# Side-chain replacements in a nanobody modelled against a bacterial YlxR domain-containing protein

Target, a bacterial YlxR domain-containing protein: MSAAKARPRPKHAPQRTCVGCGSTSAKRELIRLVRTPAGEVEPDPTGKRPGRGAYLCHNPECWERAIKKGRLENALSTRLSPYDLETILRFRAERLRAELS

Starting nanobody: AVQLQASGGGFVQPGGSLRLSCAASGFTISTYSMGWFRQAPGKEREFVSAISPGVGTAYYADSVKGRFTISRDNSKNTVYLQMNSLRAEDTATYYCARTPLFDRGGITSPSTVDVWGQGTQVTVSS

All structures and binding outcomes described here come from computation rather than experiment.

## CDR1 and the neighbouring loops

Step 1. When Thr31→Ile/Leu101→Gly is introduced into the binder (numbered sequentially), the predicted complex is weaker. In the parent, meaning the best design so far, Thr31 rests against target Glu64 and Ile67, while Leu101 covers target Ala93, Leu96 and Arg97. The variant cannot be placed reliably. Glycine leaves no side chain to cover that largely nonpolar patch, a plausible cost, although this pair alone cannot assign the loss.

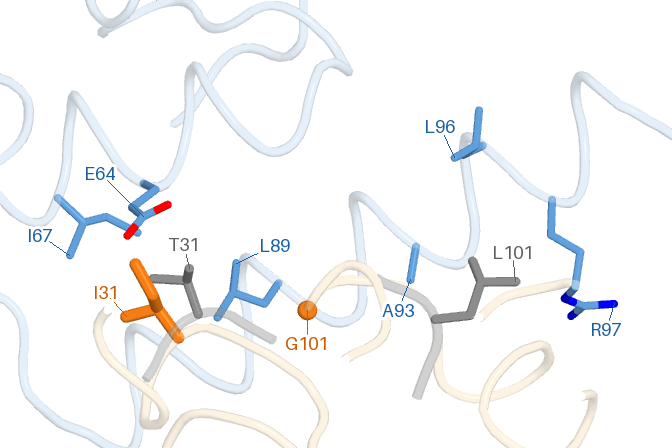
Thr31→Ile/Leu101→Gly, with old side chains in gray, new in orange, and target Glu64, Ile67, Ala93, Leu96 and Arg97 in blue. The close-ups each come from a single predicted structure, whose polar contacts are dashed; only those that persist from model to model count as bonds in the text.

Step 2. If Tyr32→His/Asp103→Ala is made, the parent is expected to remain by far the better binder. Its Tyr32 lies against target Pro60, and its Asp103 forms a salt bridge with target Arg97. No dependable binding geometry emerges for the variant, so the smaller ring, the missing charge or both could be responsible.

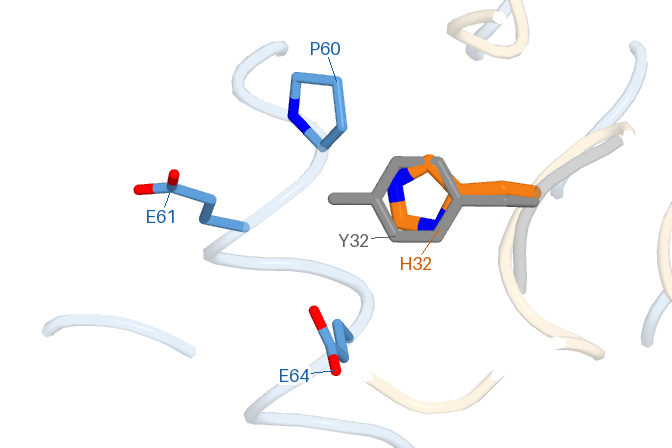
Tyr32→His, overlaid on the parent's pose, near target Pro60, Glu61 and Glu64.

Step 3. Ser30→Phe/Val55→Asp is predicted to reduce affinity sharply relative to the parent. Binder Ser30 only grazes target Leu85 and Leu89, whereas binder Val55 contacts target Pro82 and hydrogen-bonds through its backbone to target Glu86. The variant's placement is uncertain. Aspartate would bring a negative charge near that glutamate, suggesting repulsion, but the bulky phenylalanine may also contribute.

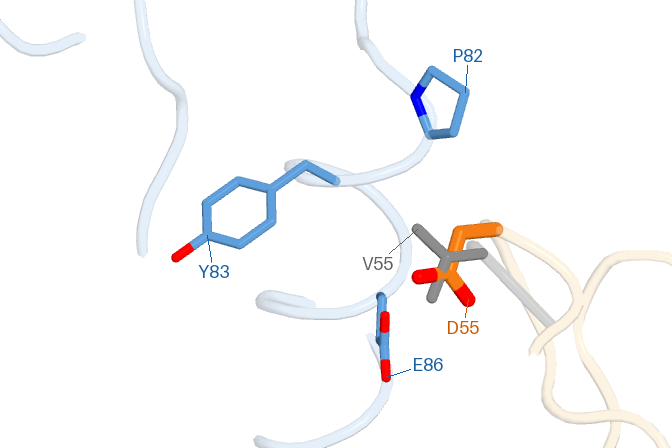
Val55→Asp beside target Pro82, Tyr83 and Glu86.

Step 4. With Gly54→Tyr, the modelled complex is weaker. The parent's glycine in CDR2 makes only glancing contact with target Pro82, Leu85 and Glu86, and the variant has no well-defined position on the target. A large aromatic ring probably needs more room than is available so close to the helix.

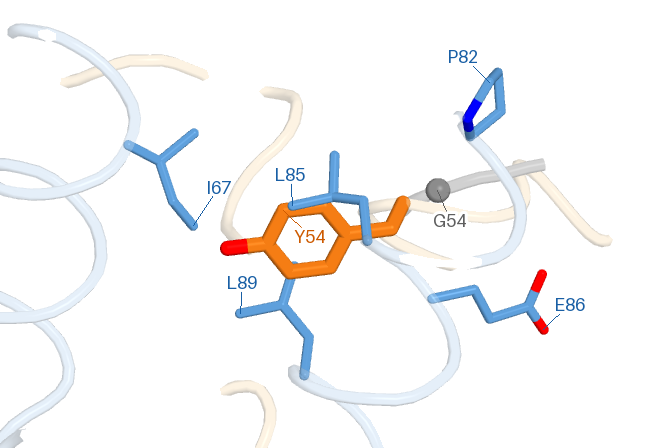
Gly54→Tyr, superimposed on the parent's pose, facing target Pro82, Leu85, Glu86 and Leu89.

Step 5. If Thr31→Ile is made alone, the variant is expected to roughly match the parent as a binder. Isoleucine touches target Glu64 and Ile67 as threonine does. Binder Tyr32 gains a hydrogen bond to that glutamate, while binder Thr28 loses its packing and a hydrogen bond there. This near-neutral exchange points to Leu101→Gly as the likely liability in step 1. The starting design remains the parent.

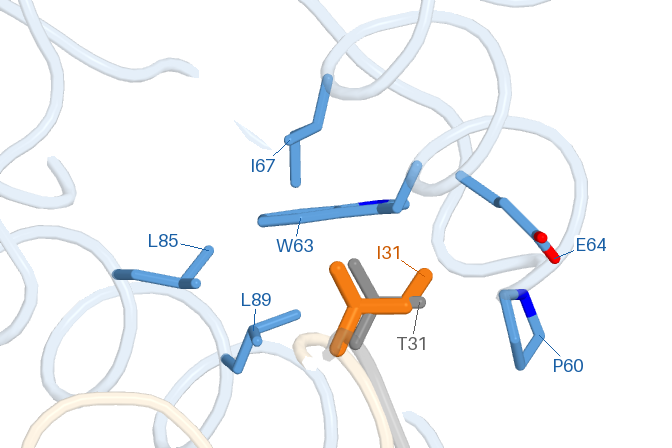
Thr31→Ile among target Trp63, Glu64, Ile67 and Leu89.

## CDR2 and CDR3 along the target helix

Step 6. Thr57→Leu/Asp114→His is predicted to lower affinity greatly compared with the parent. Binder Thr57 just brushes target Glu86, and binder Asp114 has no persistent target contact. The variant yields no trustworthy complex, and these sparse contacts do not explain so large a loss.

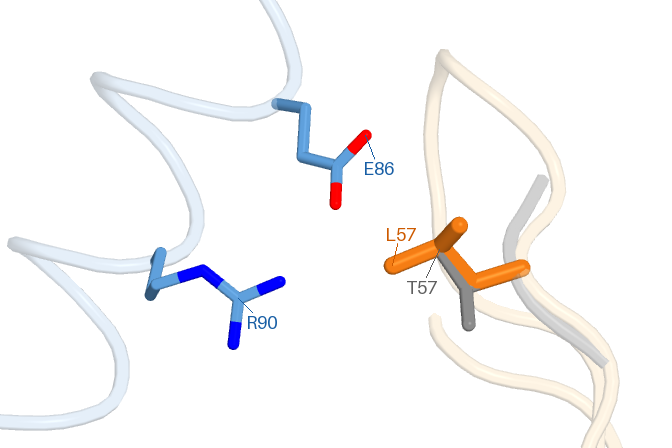
Thr57→Leu, overlaid on the parent's pose, near target Glu86 and Arg90.

Step 7. When Ser52→Thr/Pro100→Thr is introduced, the predicted complex is much weaker. Binder Ser52 scarcely reaches target Glu86, but binder Pro100 sits against target Pro60 and Leu96, with a backbone hydrogen bond to target Arg92. The variant's orientation is unresolved. Proline restricts its own backbone, so losing it may disturb both packing and the shape of CDR3, though the two replacements are not separated here.

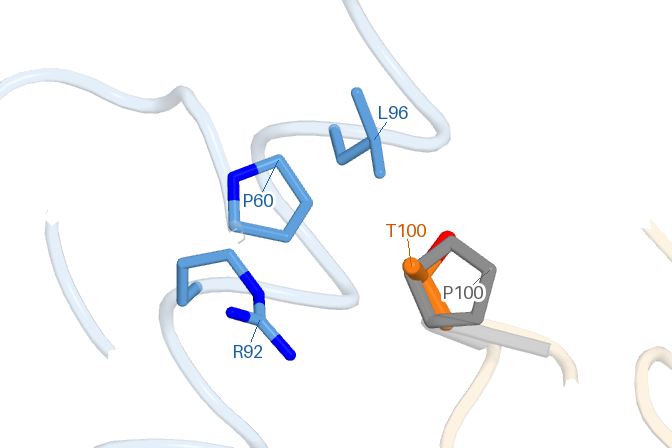
Pro100→Thr, placed in the parent's pose, with target Pro60, Arg92 and Leu96.

Step 8. If Gly56→Arg/Phe102→Gln is applied, the parent is expected to bind far better than the variant. Binder Gly56 has marginal contact with target Glu86, while the ring of binder Phe102 lies across target Glu86, Leu89 and Arg90. The new contacts cannot be established. Polar glutamine is probably a poor substitute for that broad nonpolar face, and arginine could also crowd CDR2.

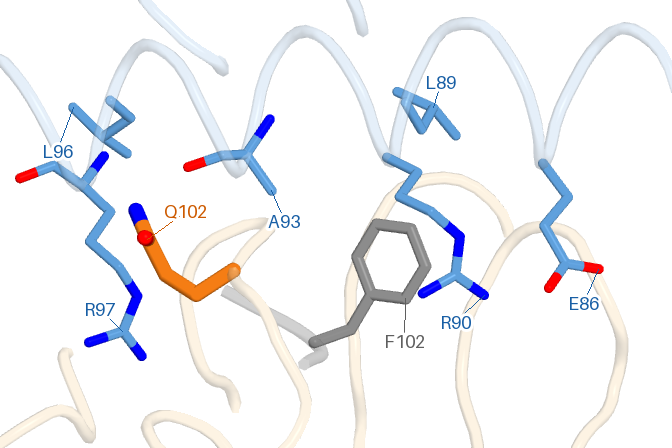
Phe102→Gln, superimposed on the parent's pose, against target Glu86, Leu89, Arg90 and Ala93.

Step 9. Gly54→Ala/Pro100→Asp is predicted to leave affinity far below the parent's. Alanine adds a methyl group near target Pro82, Leu85 and Glu86, while aspartate puts a charge where proline meets target Pro60 and Leu96. Stripping water from a carboxylate is costly and could explain the result, but the variant has no reliable placement and neither replacement is isolated.

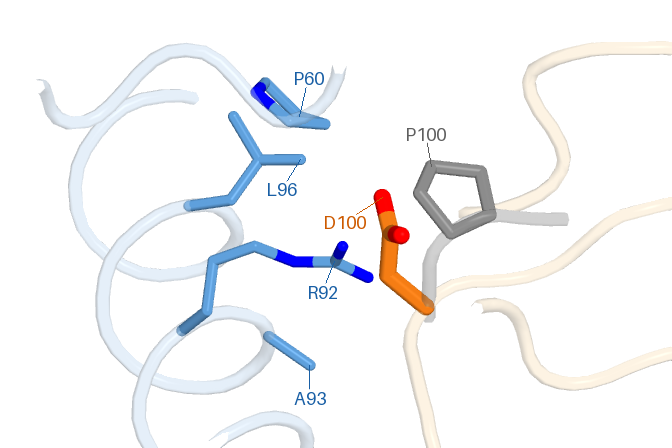
Pro100→Asp with target Pro60, Arg92, Ala93 and Leu96.

Step 10. With Tyr32→Leu/Pro53→Tyr, the computed complex is much weaker. In the parent, Tyr32 contacts target Pro60 and Pro53 contacts target Leu89; how the variant sits is unclear. The pair removes an aromatic ring from CDR1 and exchanges a compact, rigid CDR2 residue for a large one, and either could spoil the fit.

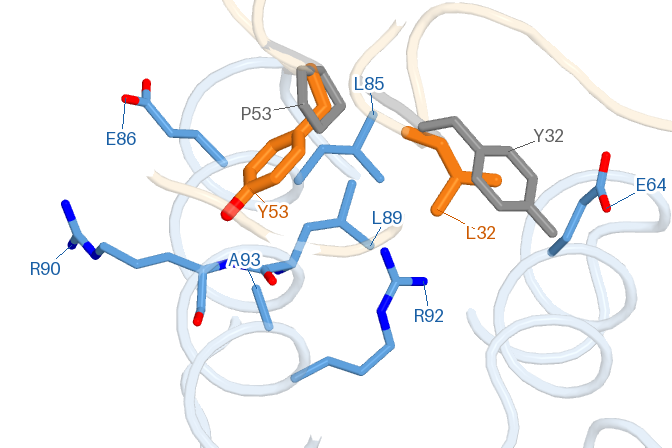
Tyr32→Leu/Pro53→Tyr near target Glu64, Leu85, Glu86 and Leu89.

Step 11. If Pro53→Trp/Gly56→Arg is made, the parent is predicted to be the stronger binder by a wide margin. Large side chains replace the proline against target Leu89 and the glycine beside target Glu86, and no convincing arrangement results. Together with steps 8 and 10, this suggests limited room along CDR2, although neither position is varied alone.

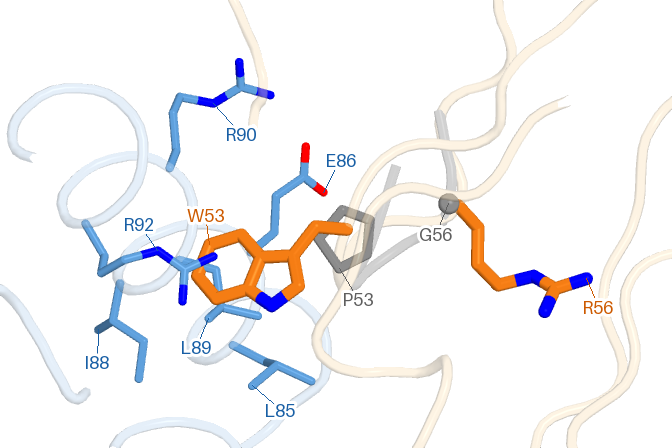
Pro53→Trp/Gly56→Arg, overlaid on the parent's pose, with target Leu85, Glu86, Leu89 and Arg90.

Step 12. Gly54→Ala/Thr108→Leu is predicted to enhance affinity over the parent. Binder Ala54 now packs against target Pro82, Leu85 and Glu86, which glycine only skims, and binder Ser52 gains a hydrogen bond to target Glu86. Binder position 108 has no lasting target contact before or after.

A methyl group plausibly fills a space too small for the tyrosine of step 4, although an indirect contribution from Leu108 cannot be excluded. The result also casts suspicion on the aspartate in step 9. Both replacements pass into the new parent.

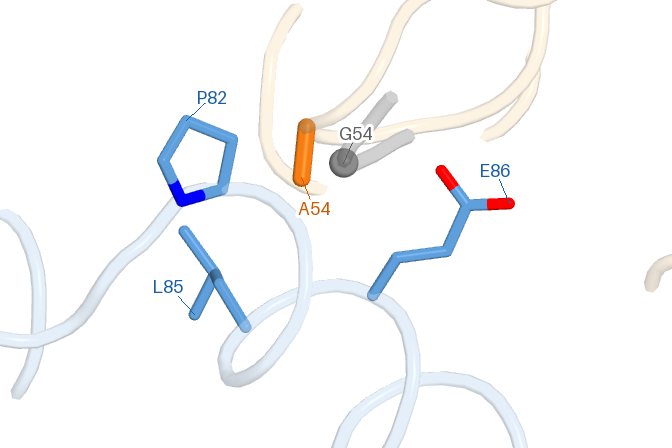
Gly54→Ala facing target Pro82, Leu85 and Glu86.

Step 13. When Leu101→Tyr/Phe102→Tyr is introduced, the modelled complex is far weaker. In this parent, Leu101 engages target Ala93, Leu96 and Arg97, and Phe102 engages target Glu86, Leu89, Arg90 and Ala93. The variant cannot be positioned with confidence. Added bulk at 101 or a hydroxyl without a partner at either site may disrupt this packing.

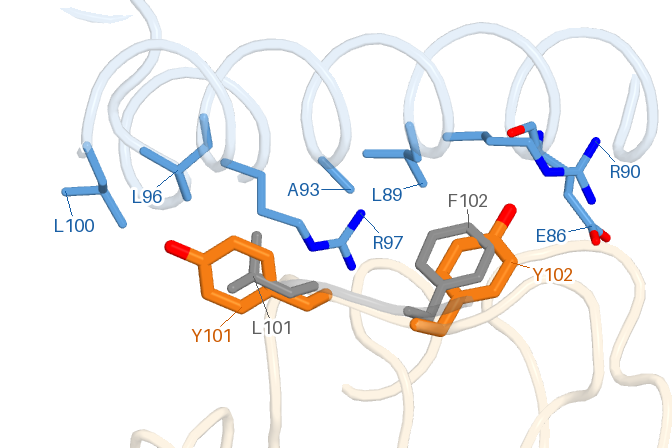
Leu101→Tyr/Phe102→Tyr along target Leu89, Arg90, Ala93, Leu96 and Arg97.

## The rim of the interface

Step 14. If Ser30→Arg/Ser33→Ala is applied, the variant is expected to outperform the parent as a binder. Neither serine holds a steady target contact in the parent. Binder Arg30 now lies against target Leu85, presumably through its hydrocarbon stem, while binder Ala33 remains unengaged. Binder Thr31 gains contact with target Leu89, and binder Asp103 loses its salt bridge to target Arg97.

That salt bridge therefore appears dispensable here. The added packing may account for the gain, though neither replacement can be credited alone. This variant becomes the parent.

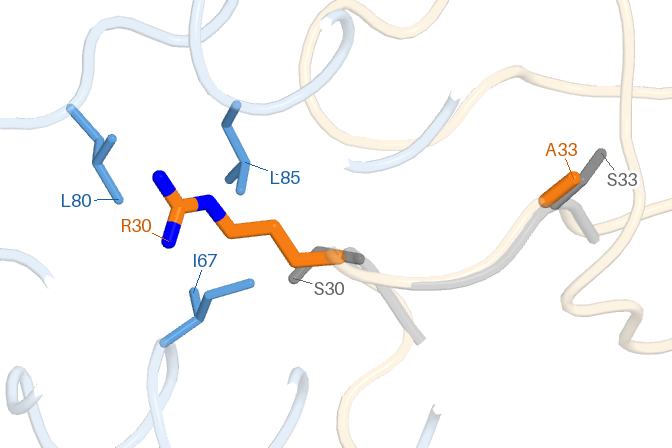
Ser30→Arg/Ser33→Ala with target Ile67, Leu80 and Leu85.

Step 15. Gly105→Ser is predicted to raise affinity relative to the parent. Neither residue makes sustained contact with the target, but binder Tyr32 gains a hydrogen bond to target Glu64. Serine allows fewer backbone conformations than glycine and might steady CDR3; local contacts offer no explanation. The replacement is carried forward.

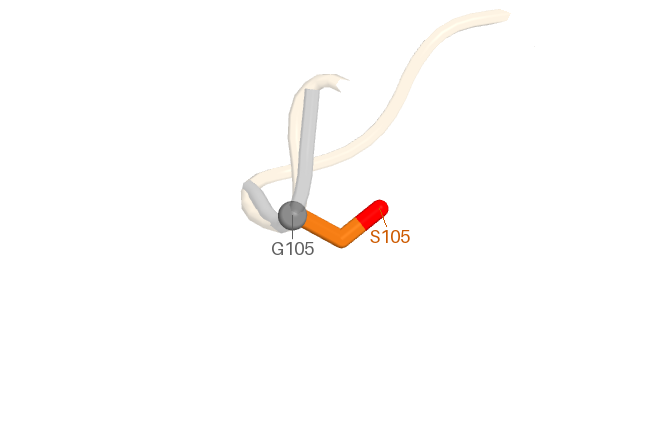
Gly105→Ser, with no target residue near enough to be drawn.

## The CDR3 contact patch and its CDR2 flank

Step 16. With Val55→Ile/Phe102→Thr, the predicted complex is much weaker. The parent's Val55 meets target Pro82 and Glu86, with a backbone hydrogen bond to the latter, and its Phe102 spans target Leu89, Arg90 and Ala93. The variant's binding geometry is undetermined. Threonine seems too short to cover the same surface, although the slightly larger isoleucine may share responsibility.

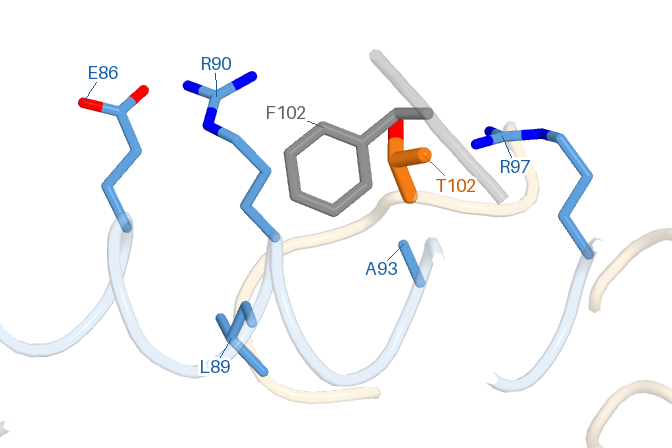
Phe102→Thr near target Glu86, Leu89, Arg90 and Ala93.

Step 17. If Ala54→Gly/Phe102→Leu is made, the parent is expected to stay far ahead as a binder. Glycine returns to fleeting contact with target Pro82, Leu85 and Glu86, and leucine retains target Arg90 but loses Leu89 and Ala93. Binder Thr31 also leaves target Leu89.

Around target Arg90, binder Tyr59 gains a hydrogen bond, while binder Arg104 loses both its packing and its close approach to a like charge. The seemingly helpful polar changes apparently cannot offset thinner packing at the two replaced sites.

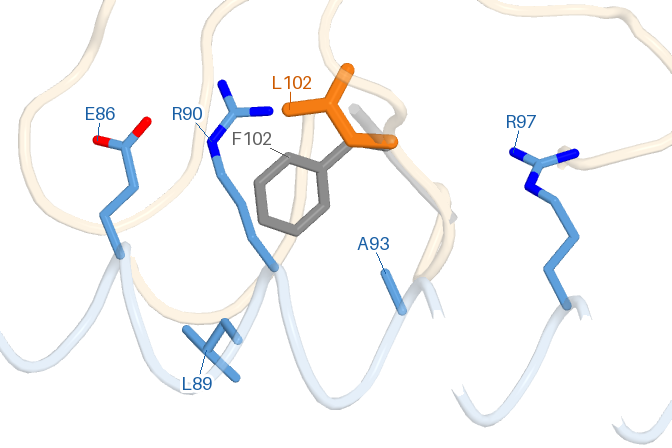
Phe102→Leu beside target Glu86, Leu89, Arg90 and Ala93.

Step 18. Pro100→Asp alone is predicted to reduce affinity greatly compared with the parent. Aspartate still touches target Pro60, but the contact with target Leu96 and the backbone hydrogen bond to target Arg92 disappear. Neighbouring binder Leu101 also loses target Ala93. Proline thus seems to supply both a nonpolar surface and a backbone shape that positions the loop, consistent with steps 7 and 9.

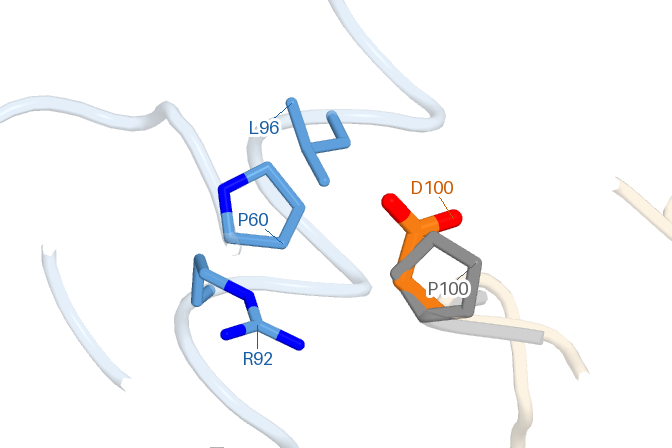
Pro100→Asp with target Pro60, Arg92 and Leu96.

## The interface as a whole

The best design is the product of step 15. It carries Ser30→Arg/Ser33→Ala/Gly54→Ala/Gly105→Ser/Thr108→Leu, has a confidently modelled interface, and is predicted to bind far better than the starting nanobody.

Final nanobody: AVQLQASGGGFVQPGGSLRLSCAASGFTIRTYAMGWFRQAPGKEREFVSAISPAVGTAYYADSVKGRFTISRDNSKNTVYLQMNSLRAEDTATYYCARTPLFDRSGILSPSTVDVWGQGTQVTVSS

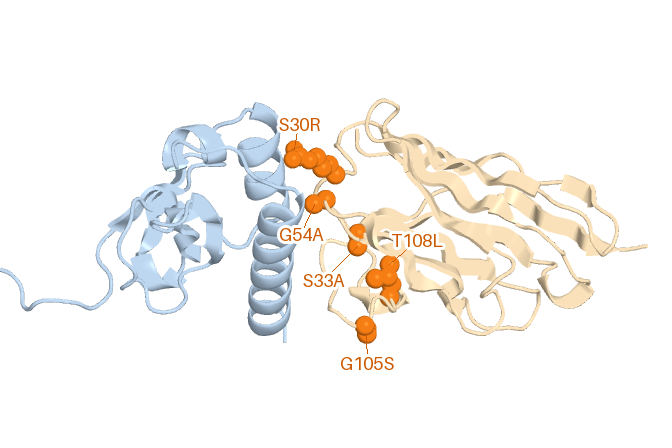
The final complex, with the target in pale blue, the binder in pale orange and side chains that differ from the start as orange spheres.

The predictions favor a nonpolar CDR3 core on the binder: rigid Pro100 against target Pro60 and Leu96, with its backbone bonded to target Arg92; aliphatic Leu101 over target Ala93, Leu96 and Arg97; and aromatic Phe102 across target Leu89, Arg90 and Ala93. The evidence is most direct for Pro100, since the other two change only in pairs.

In CDR2 they favor compact residues. Binder Pro53, Ala54 and Val55 fit along the target helix from Pro82 to Leu89, while binder Ser52 and the Val55 backbone hydrogen-bond to target Glu86. In CDR1, Thr28 and Tyr32 provide hydrogen bonds to target Glu64, and position 31 accepts threonine or isoleucine against target Ile67. Peripheral binder positions 30, 33, 105 and 108 offer room for variation, sometimes without direct target contact.

The predictions argue against aspartate at binder position 100 and tyrosine at 54. Less directly, they discourage shrinking or adding polarity to 101 and 102, placing bulky residues at 53 or 56, and putting an acidic residue at 55 beside target Glu86.